Client: The site on this bacterial carrier domain-containing protein mixes greasy side chains with acidic and basic ones. How does a minibinder cover the grease while accommodating the charges?

Target: MNQLAETYNILKKSLKEIENILAQEIATILSVDPSTVIKDVPLHEMGVDSLSFVELLVFIEKTFNIKLMESGLTREDFRTIHSLASSISYTGYRL

Starting binder: MSEEILKLLEEAYELAEKALEKGKISEATAEKIKAEIEELWSEVKGEGEFDDEAFKEYGIEGILEALGSPKFKELLEELVEIRRKMRQ

This is the structural model for those sequences.
Amino acid sequence: MNQLAETYNILKKSLKEIENILAQEIATILSVDPSTVIKDVPLHEMGVDSLSFVELLVFIEKTFNIKLMESGLTREDFRTIHSLASSISYTGYRL
Amino acid sequence: MSEEILKLLEEAYELAEKALEKGKISEATAEKIKAEIEELWSEVKGEGEFDDEAFKEYGIEGILEALGSPKFKELLEELVEIRRKMRQ
């Protein structure tokens, strides 16, 4: 196994774990069953309003120790749970 | 940017009133939060304009800028705590 493949596997595990953490929090914010949260659907289509979105961002900053203003993330990164988890994973966070 | 922040402040004002009605915050706390919202509202209105078709539902750029401002961030974190209490 080479270093590139080993690094890729670590990033994929981190991504899946981050996706699950985000989905659980969104389910809590929306008061729905986590199994109903779809990771590739735009957040606003799931009912995430402005204050729910702020609640999610505060959660992300505290949970992953990220300052989102300084992170370089753009609105495309916040489109879905998958895109958001990918962006968090790319900043190098380990669970 | 200014339109997304003004909408967020309107929702925050409504949250403070509902939390007071349900007894989740005191009258003194509600008045403090409303005063902070009114101050921020005045500052945002002073900037003047908003442009465009972007992520209007969330106003991501405006919200990210607010999280970078100590004044806004403190208010937003307090509102998040109130919203969590409302859910209980």

Consultant: It starts with helices 1, 3 and 4 against the target's L51, F53, V54 and F78, and charged side chains around the edge. Every structure here, and every gain, loss or tie, is computed rather than measured.

Client: Take E11A+Y58D+I63V. Binder E11 touches target L51, Y58 hydrogen-bonds to the backbone of target L43, H44 and V48, and I63 meets target F53 and V54. Does binding rise, fall or hold?

Consultant: It is predicted to rise, and all three substitutions carry forward. D58 trades those hydrogen bonds for a salt bridge with target R75, A11 keeps L51, and V63 adds target L57. The charge pair may help, but this step cannot apportion credit.

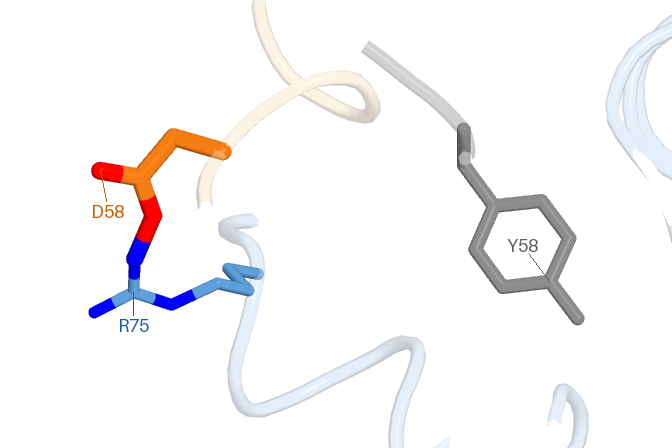
Y58D near target R75, with the old side chain gray, the new one orange and target residues blue. Dashes in these pictures mark polar contacts in a single prediction; the text follows the consensus of the predictions, so the two can differ.

Client: Binder loop residue E57 grazes target R75. Would E57D beat the best design so far?

Consultant: Probably not; they are predicted to be even, so E57 stays. The shorter acid also only brushes R75, suggesting a peripheral position.

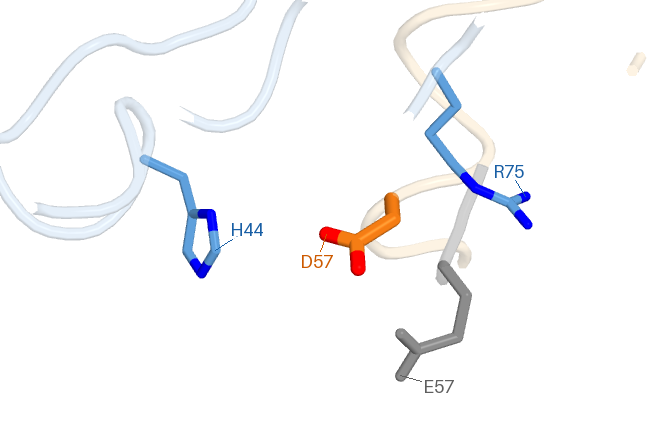
E57D with target H44 and R75.

Client: E4, in binder helix 1, hardly reaches target S50. True or false: E4F weakens binding.

Consultant: False; predicted binding barely shifts. The ring rests against target S50 and F53, but extra contact evidently need not pay. E4 stays.

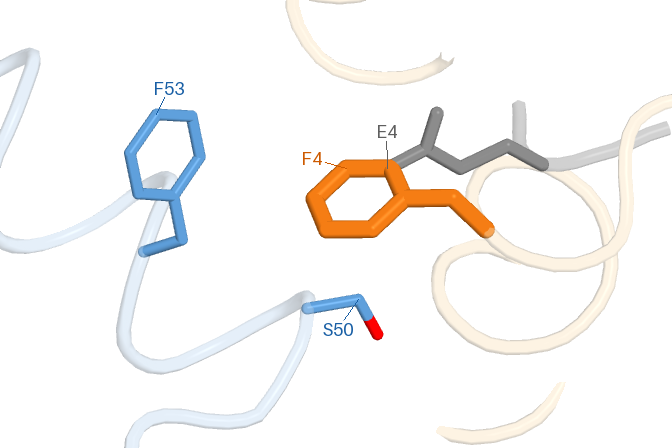
E4F with target S50 and F53.

Client: In binder helix 4, R83 touches target L51 and hydrogen-bonds to S52, R87 touches target I29, and both pair with target E55. How would you classify R83H+R87M?

Consultant: As a large predicted decrease. The variant has no reliable placement on the target. Neither replacement offers arginine's long, positive side chain, which probably leaves E55 short of partners.

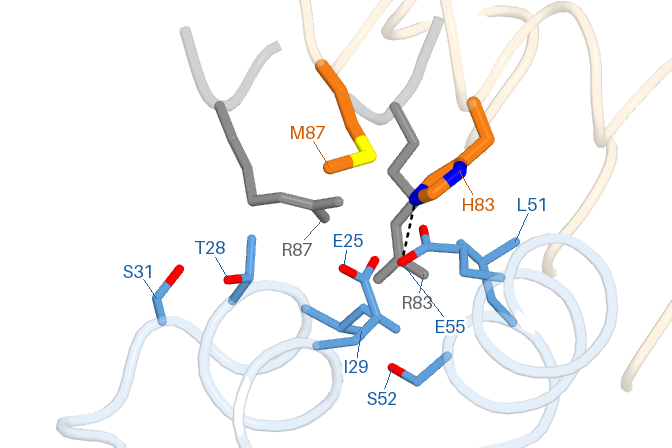
R83H+R87M with target residues including I29, L51, S52 and E55.

Client: Binder D58 pairs with target R75, and L64 in helix 3 lies against target L68 and F78. Would D58Y+L64H come out ahead?

Consultant: Probably not; it is expected to fall short. Y58 meets target H44 and H64 meets target M69. Losing the salt bridge or putting a polar ring on a greasy patch could each explain it.

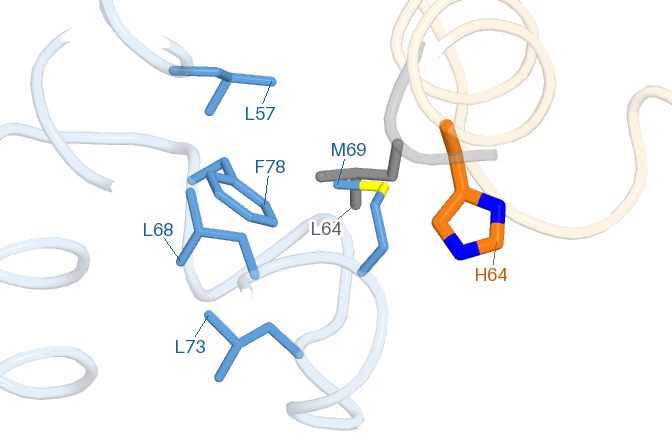
L64H with target residues including L68, M69 and F78.

Client: Binder W41 has no lasting target contact, D58 pairs with target R75, and K73 with target E61. Is it true that W41Y+D58Y+K73R binds more weakly?

Consultant: True, by prediction. Y41 stays out of the interface, R73 keeps the pairing, and Y58 touches target H44 and F53. Both steps restoring tyrosine lose ground, which suggests aspartate suits position 58, though neither isolates it.

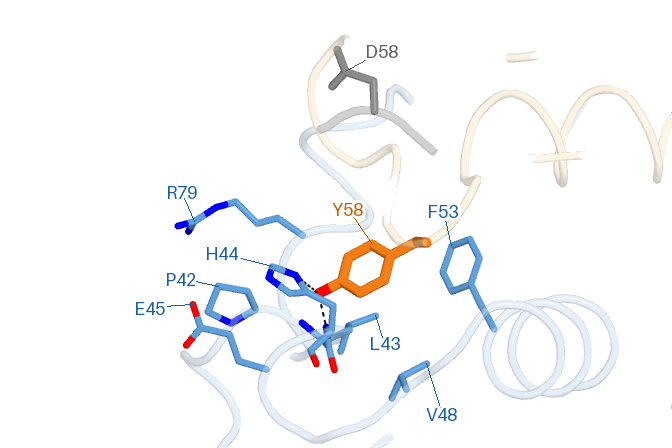
D58Y with target residues including H44 and F53.

Client: Binder E4 skims target S50, V63 meets target F53, V54 and L57, and R83 engages target L51, S52 and E55. Which way does E4L+V63P+R83I move binding?

Consultant: Sharply down in the prediction, with no dependable bound arrangement. Proline may disrupt helix 3, and isoleucine cannot replace arginine's salt bridge.

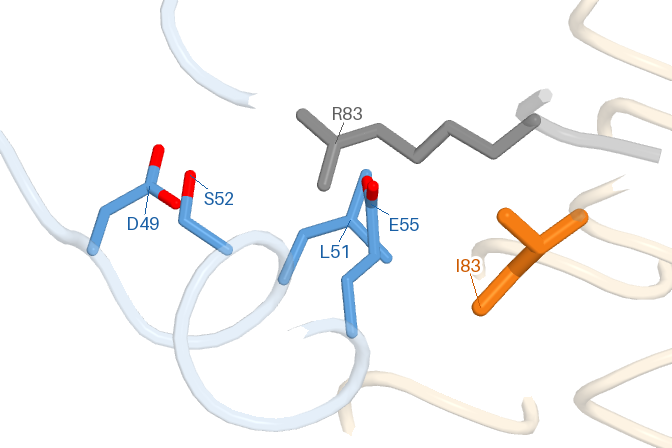
R83I with target D49, L51, S52 and E55.

Client: Binder K73, in helix 4, forms a salt bridge with target E61. Would K73R alone beat the best design so far?

Consultant: Most likely, yes; it is predicted to bind better and carries forward. The bridge persists, perhaps with better geometry from arginine's broad charged tip, while other contacts shift. The earlier loss with W41Y+D58Y+K73R therefore probably comes from its companions.

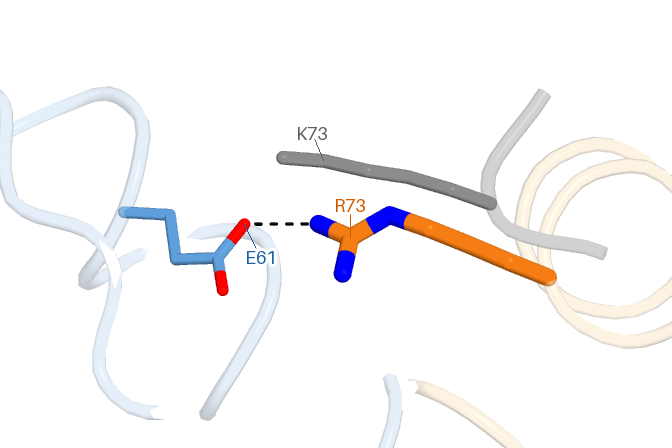
K73R with target E61.

Client: L67, in binder helix 3, touches target L57 and M69. True or false: L67M weakens binding.

Consultant: False; modelled binding hardly moves, and L67 stays. Methionine keeps M69 and exchanges L57 for target V54, so either nonpolar side chain seems adequate.

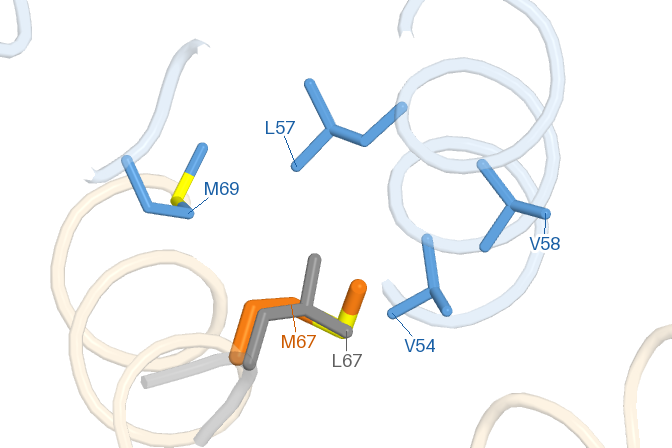
L67M with target V54, L57, V58 and M69.

Client: Binder A11 just brushes target L51, L67 covers target L57 and M69, and V80 in helix 4 meets target V54 and E55. How do you classify A11N+L67R+V80I?

Consultant: As a steep predicted decrease. N11 hydrogen-bonds to target S50 and I80 adds target V58. R67 pairs with target E61, but binder R73 loses that partner. Placing a charge against nonpolar residues and displacing an existing bridge may outweigh the additions.

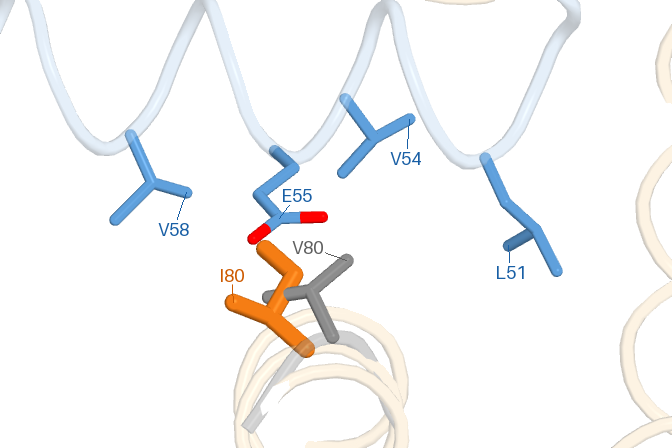
V80I with target L51, V54, E55 and V58.

Client: Binder R73 pairs with target E61, and V80 sits against target V54 and E55. If built, would R73Q+V80P do better?

Consultant: Probably not; it is predicted to trail. Neutral Q73 has no persistent target contact. P80 adds target V58, but proline lacks the backbone hydrogen donor a helix uses. Either substitution could be responsible.

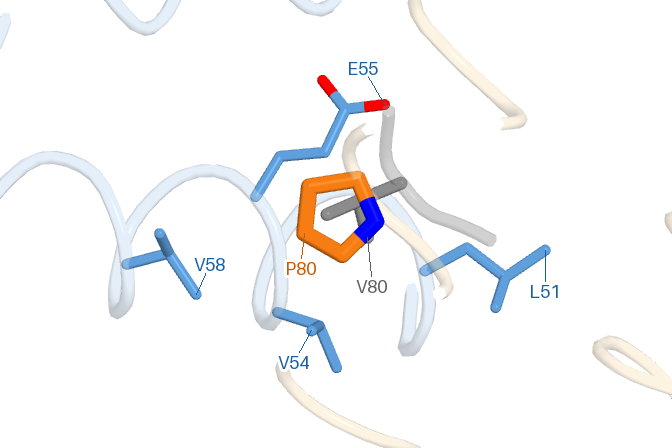
V80P with target L51, V54, E55 and V58.

Client: The binder's own E61, in helix 3, lies against target R75. True or false: E61F weakens binding.

Consultant: True; the predicted loss is large. Phenylalanine still touches R75, so contact alone seems insufficient. With only one substitution, this points to the value of negative charge beside that arginine.

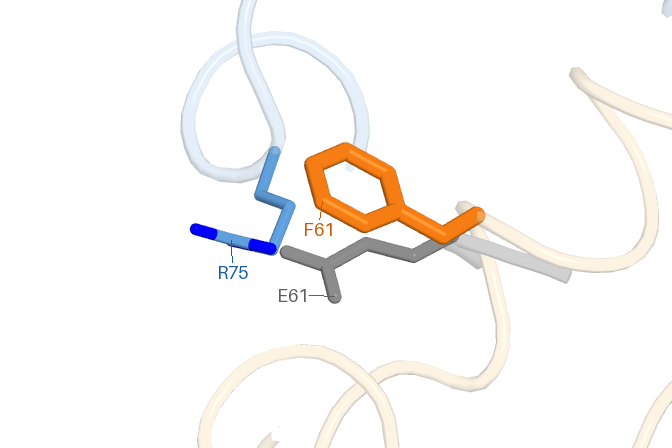
Binder E61F with target R75.

Client: Binder A11 grazes target L51, I60 in helix 3 meets target F53, R75 and F78, and L67 meets target L57 and M69. Does A11E+I60V+L67K raise, lower or preserve binding?

Consultant: It lowers predicted binding greatly. E11 gains a backbone hydrogen bond to L51 but approaches the like-charged target D49. V60 keeps the same partners, while K67 abandons its own for target V58 and E61. Repulsion and lost nonpolar cover are plausible causes.

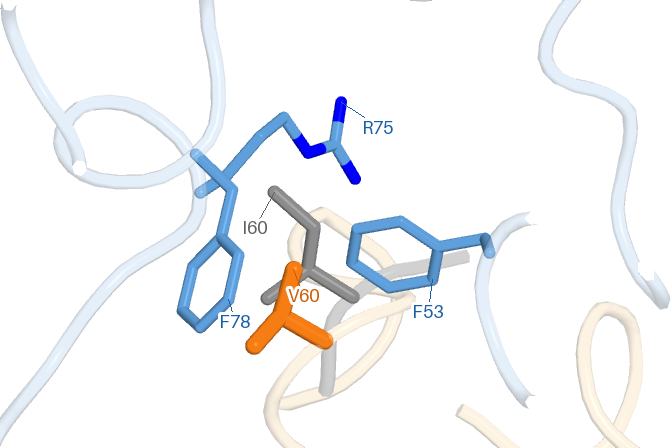
I60V with target F53, R75 and F78.

Client: Neither F72 nor L79, in binder helix 4, contacts the target consistently. Would F72M+L79I beat the best design so far?

Consultant: Most likely, yes; predicted binding improves, and both carry forward. I79 now touches target L51, possibly covering that greasy side chain more fully. M72 remains out of contact, so the contacts cannot explain any part it plays.

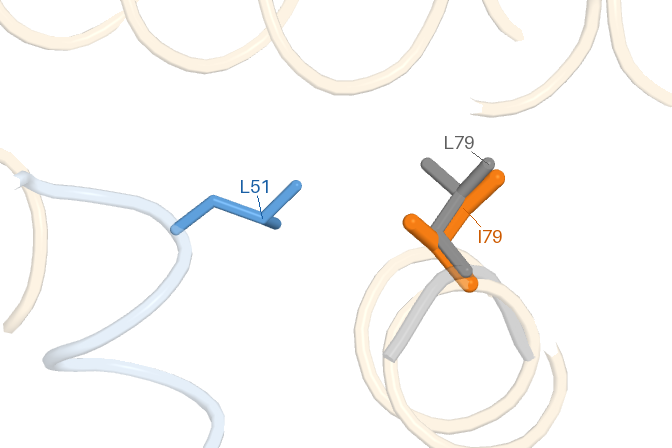
L79I with target L51.

Client: Binder E36 in helix 2 has no regular target contact, E57 skims target H44, and I60 meets target F53, R75 and F78. Is E36M+E57G+I60E a weaker binder?

Consultant: Yes, it is expected to be weaker. M36 and G57 make no stable contact, and E60 keeps only F53. Despite the nearby R75, this spot probably prefers a hydrocarbon against its aromatic rings.

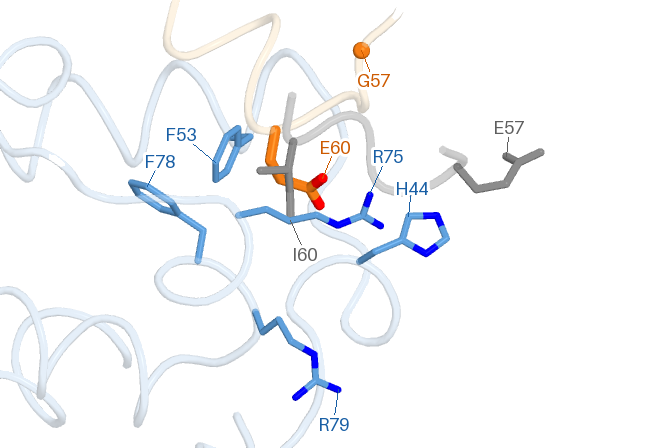
I60E and E57G with target H44, F53, R75, F78 and R79.

Client: Binder V63 touches target S50, F53 and V54, and I79 touches target L51. How would you classify V63L+I79E?

Consultant: As a large predicted decrease, leaving no trustworthy pose. Glutamate puts charge beside greasy L51, and leucine may fit position 63 less well than valine or isoleucine. Their effects cannot be separated.

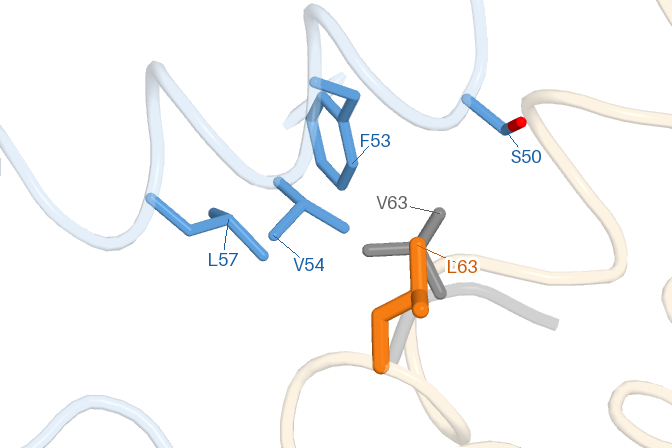
V63L with target S50, F53, V54 and L57.

Client: Which design is best overall?

Consultant: The one carrying E11A+Y58D+I63V+F72M+K73R+L79I. It is predicted to bind far better than the start, with a confidently modelled interface.

Final binder: MSEEILKLLEAAYELAEKALEKGKISEATAEKIKAEIEELWSEVKGEGEFDDEAFKEDGIEGVLEALGSPKMRELLEEIVEIRRKMRQ

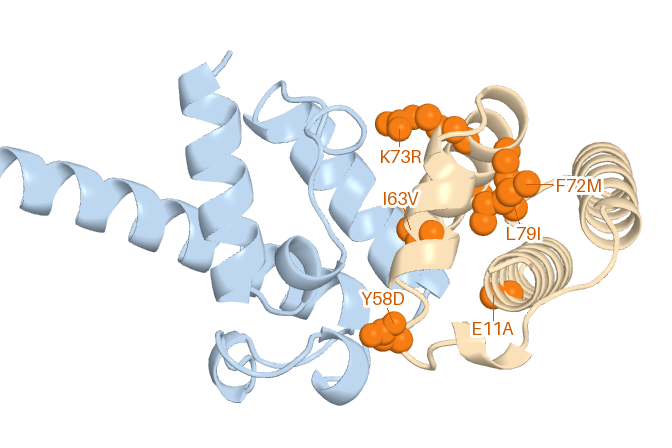
The final complex, with the target pale blue, the binder pale orange and side chains that differ from the start as orange spheres.

Client: So what does this target want from a binder?

Consultant: The predictions favor a nonpolar center ringed by matched charges. Binder L8, L15, L76, I79 and V80 cover target L51 and V54, while I60, V63, L64 and L67 cover target F53, L57, M69 and F78. Around them, binder D58 and E61 supply acids for target R75, R73 pairs with target E61, and R83, R84 and R87 converge on target E55.

They disfavor removing those charge partners, adding charge at binder positions 60, 67 or 79, placing an acid near target D49, and putting proline in the contacting helices. Most of these warnings rest on combined substitutions; the clearest single-substitution evidence favors arginine over lysine at binder position 73 and keeping glutamate at binder position 61.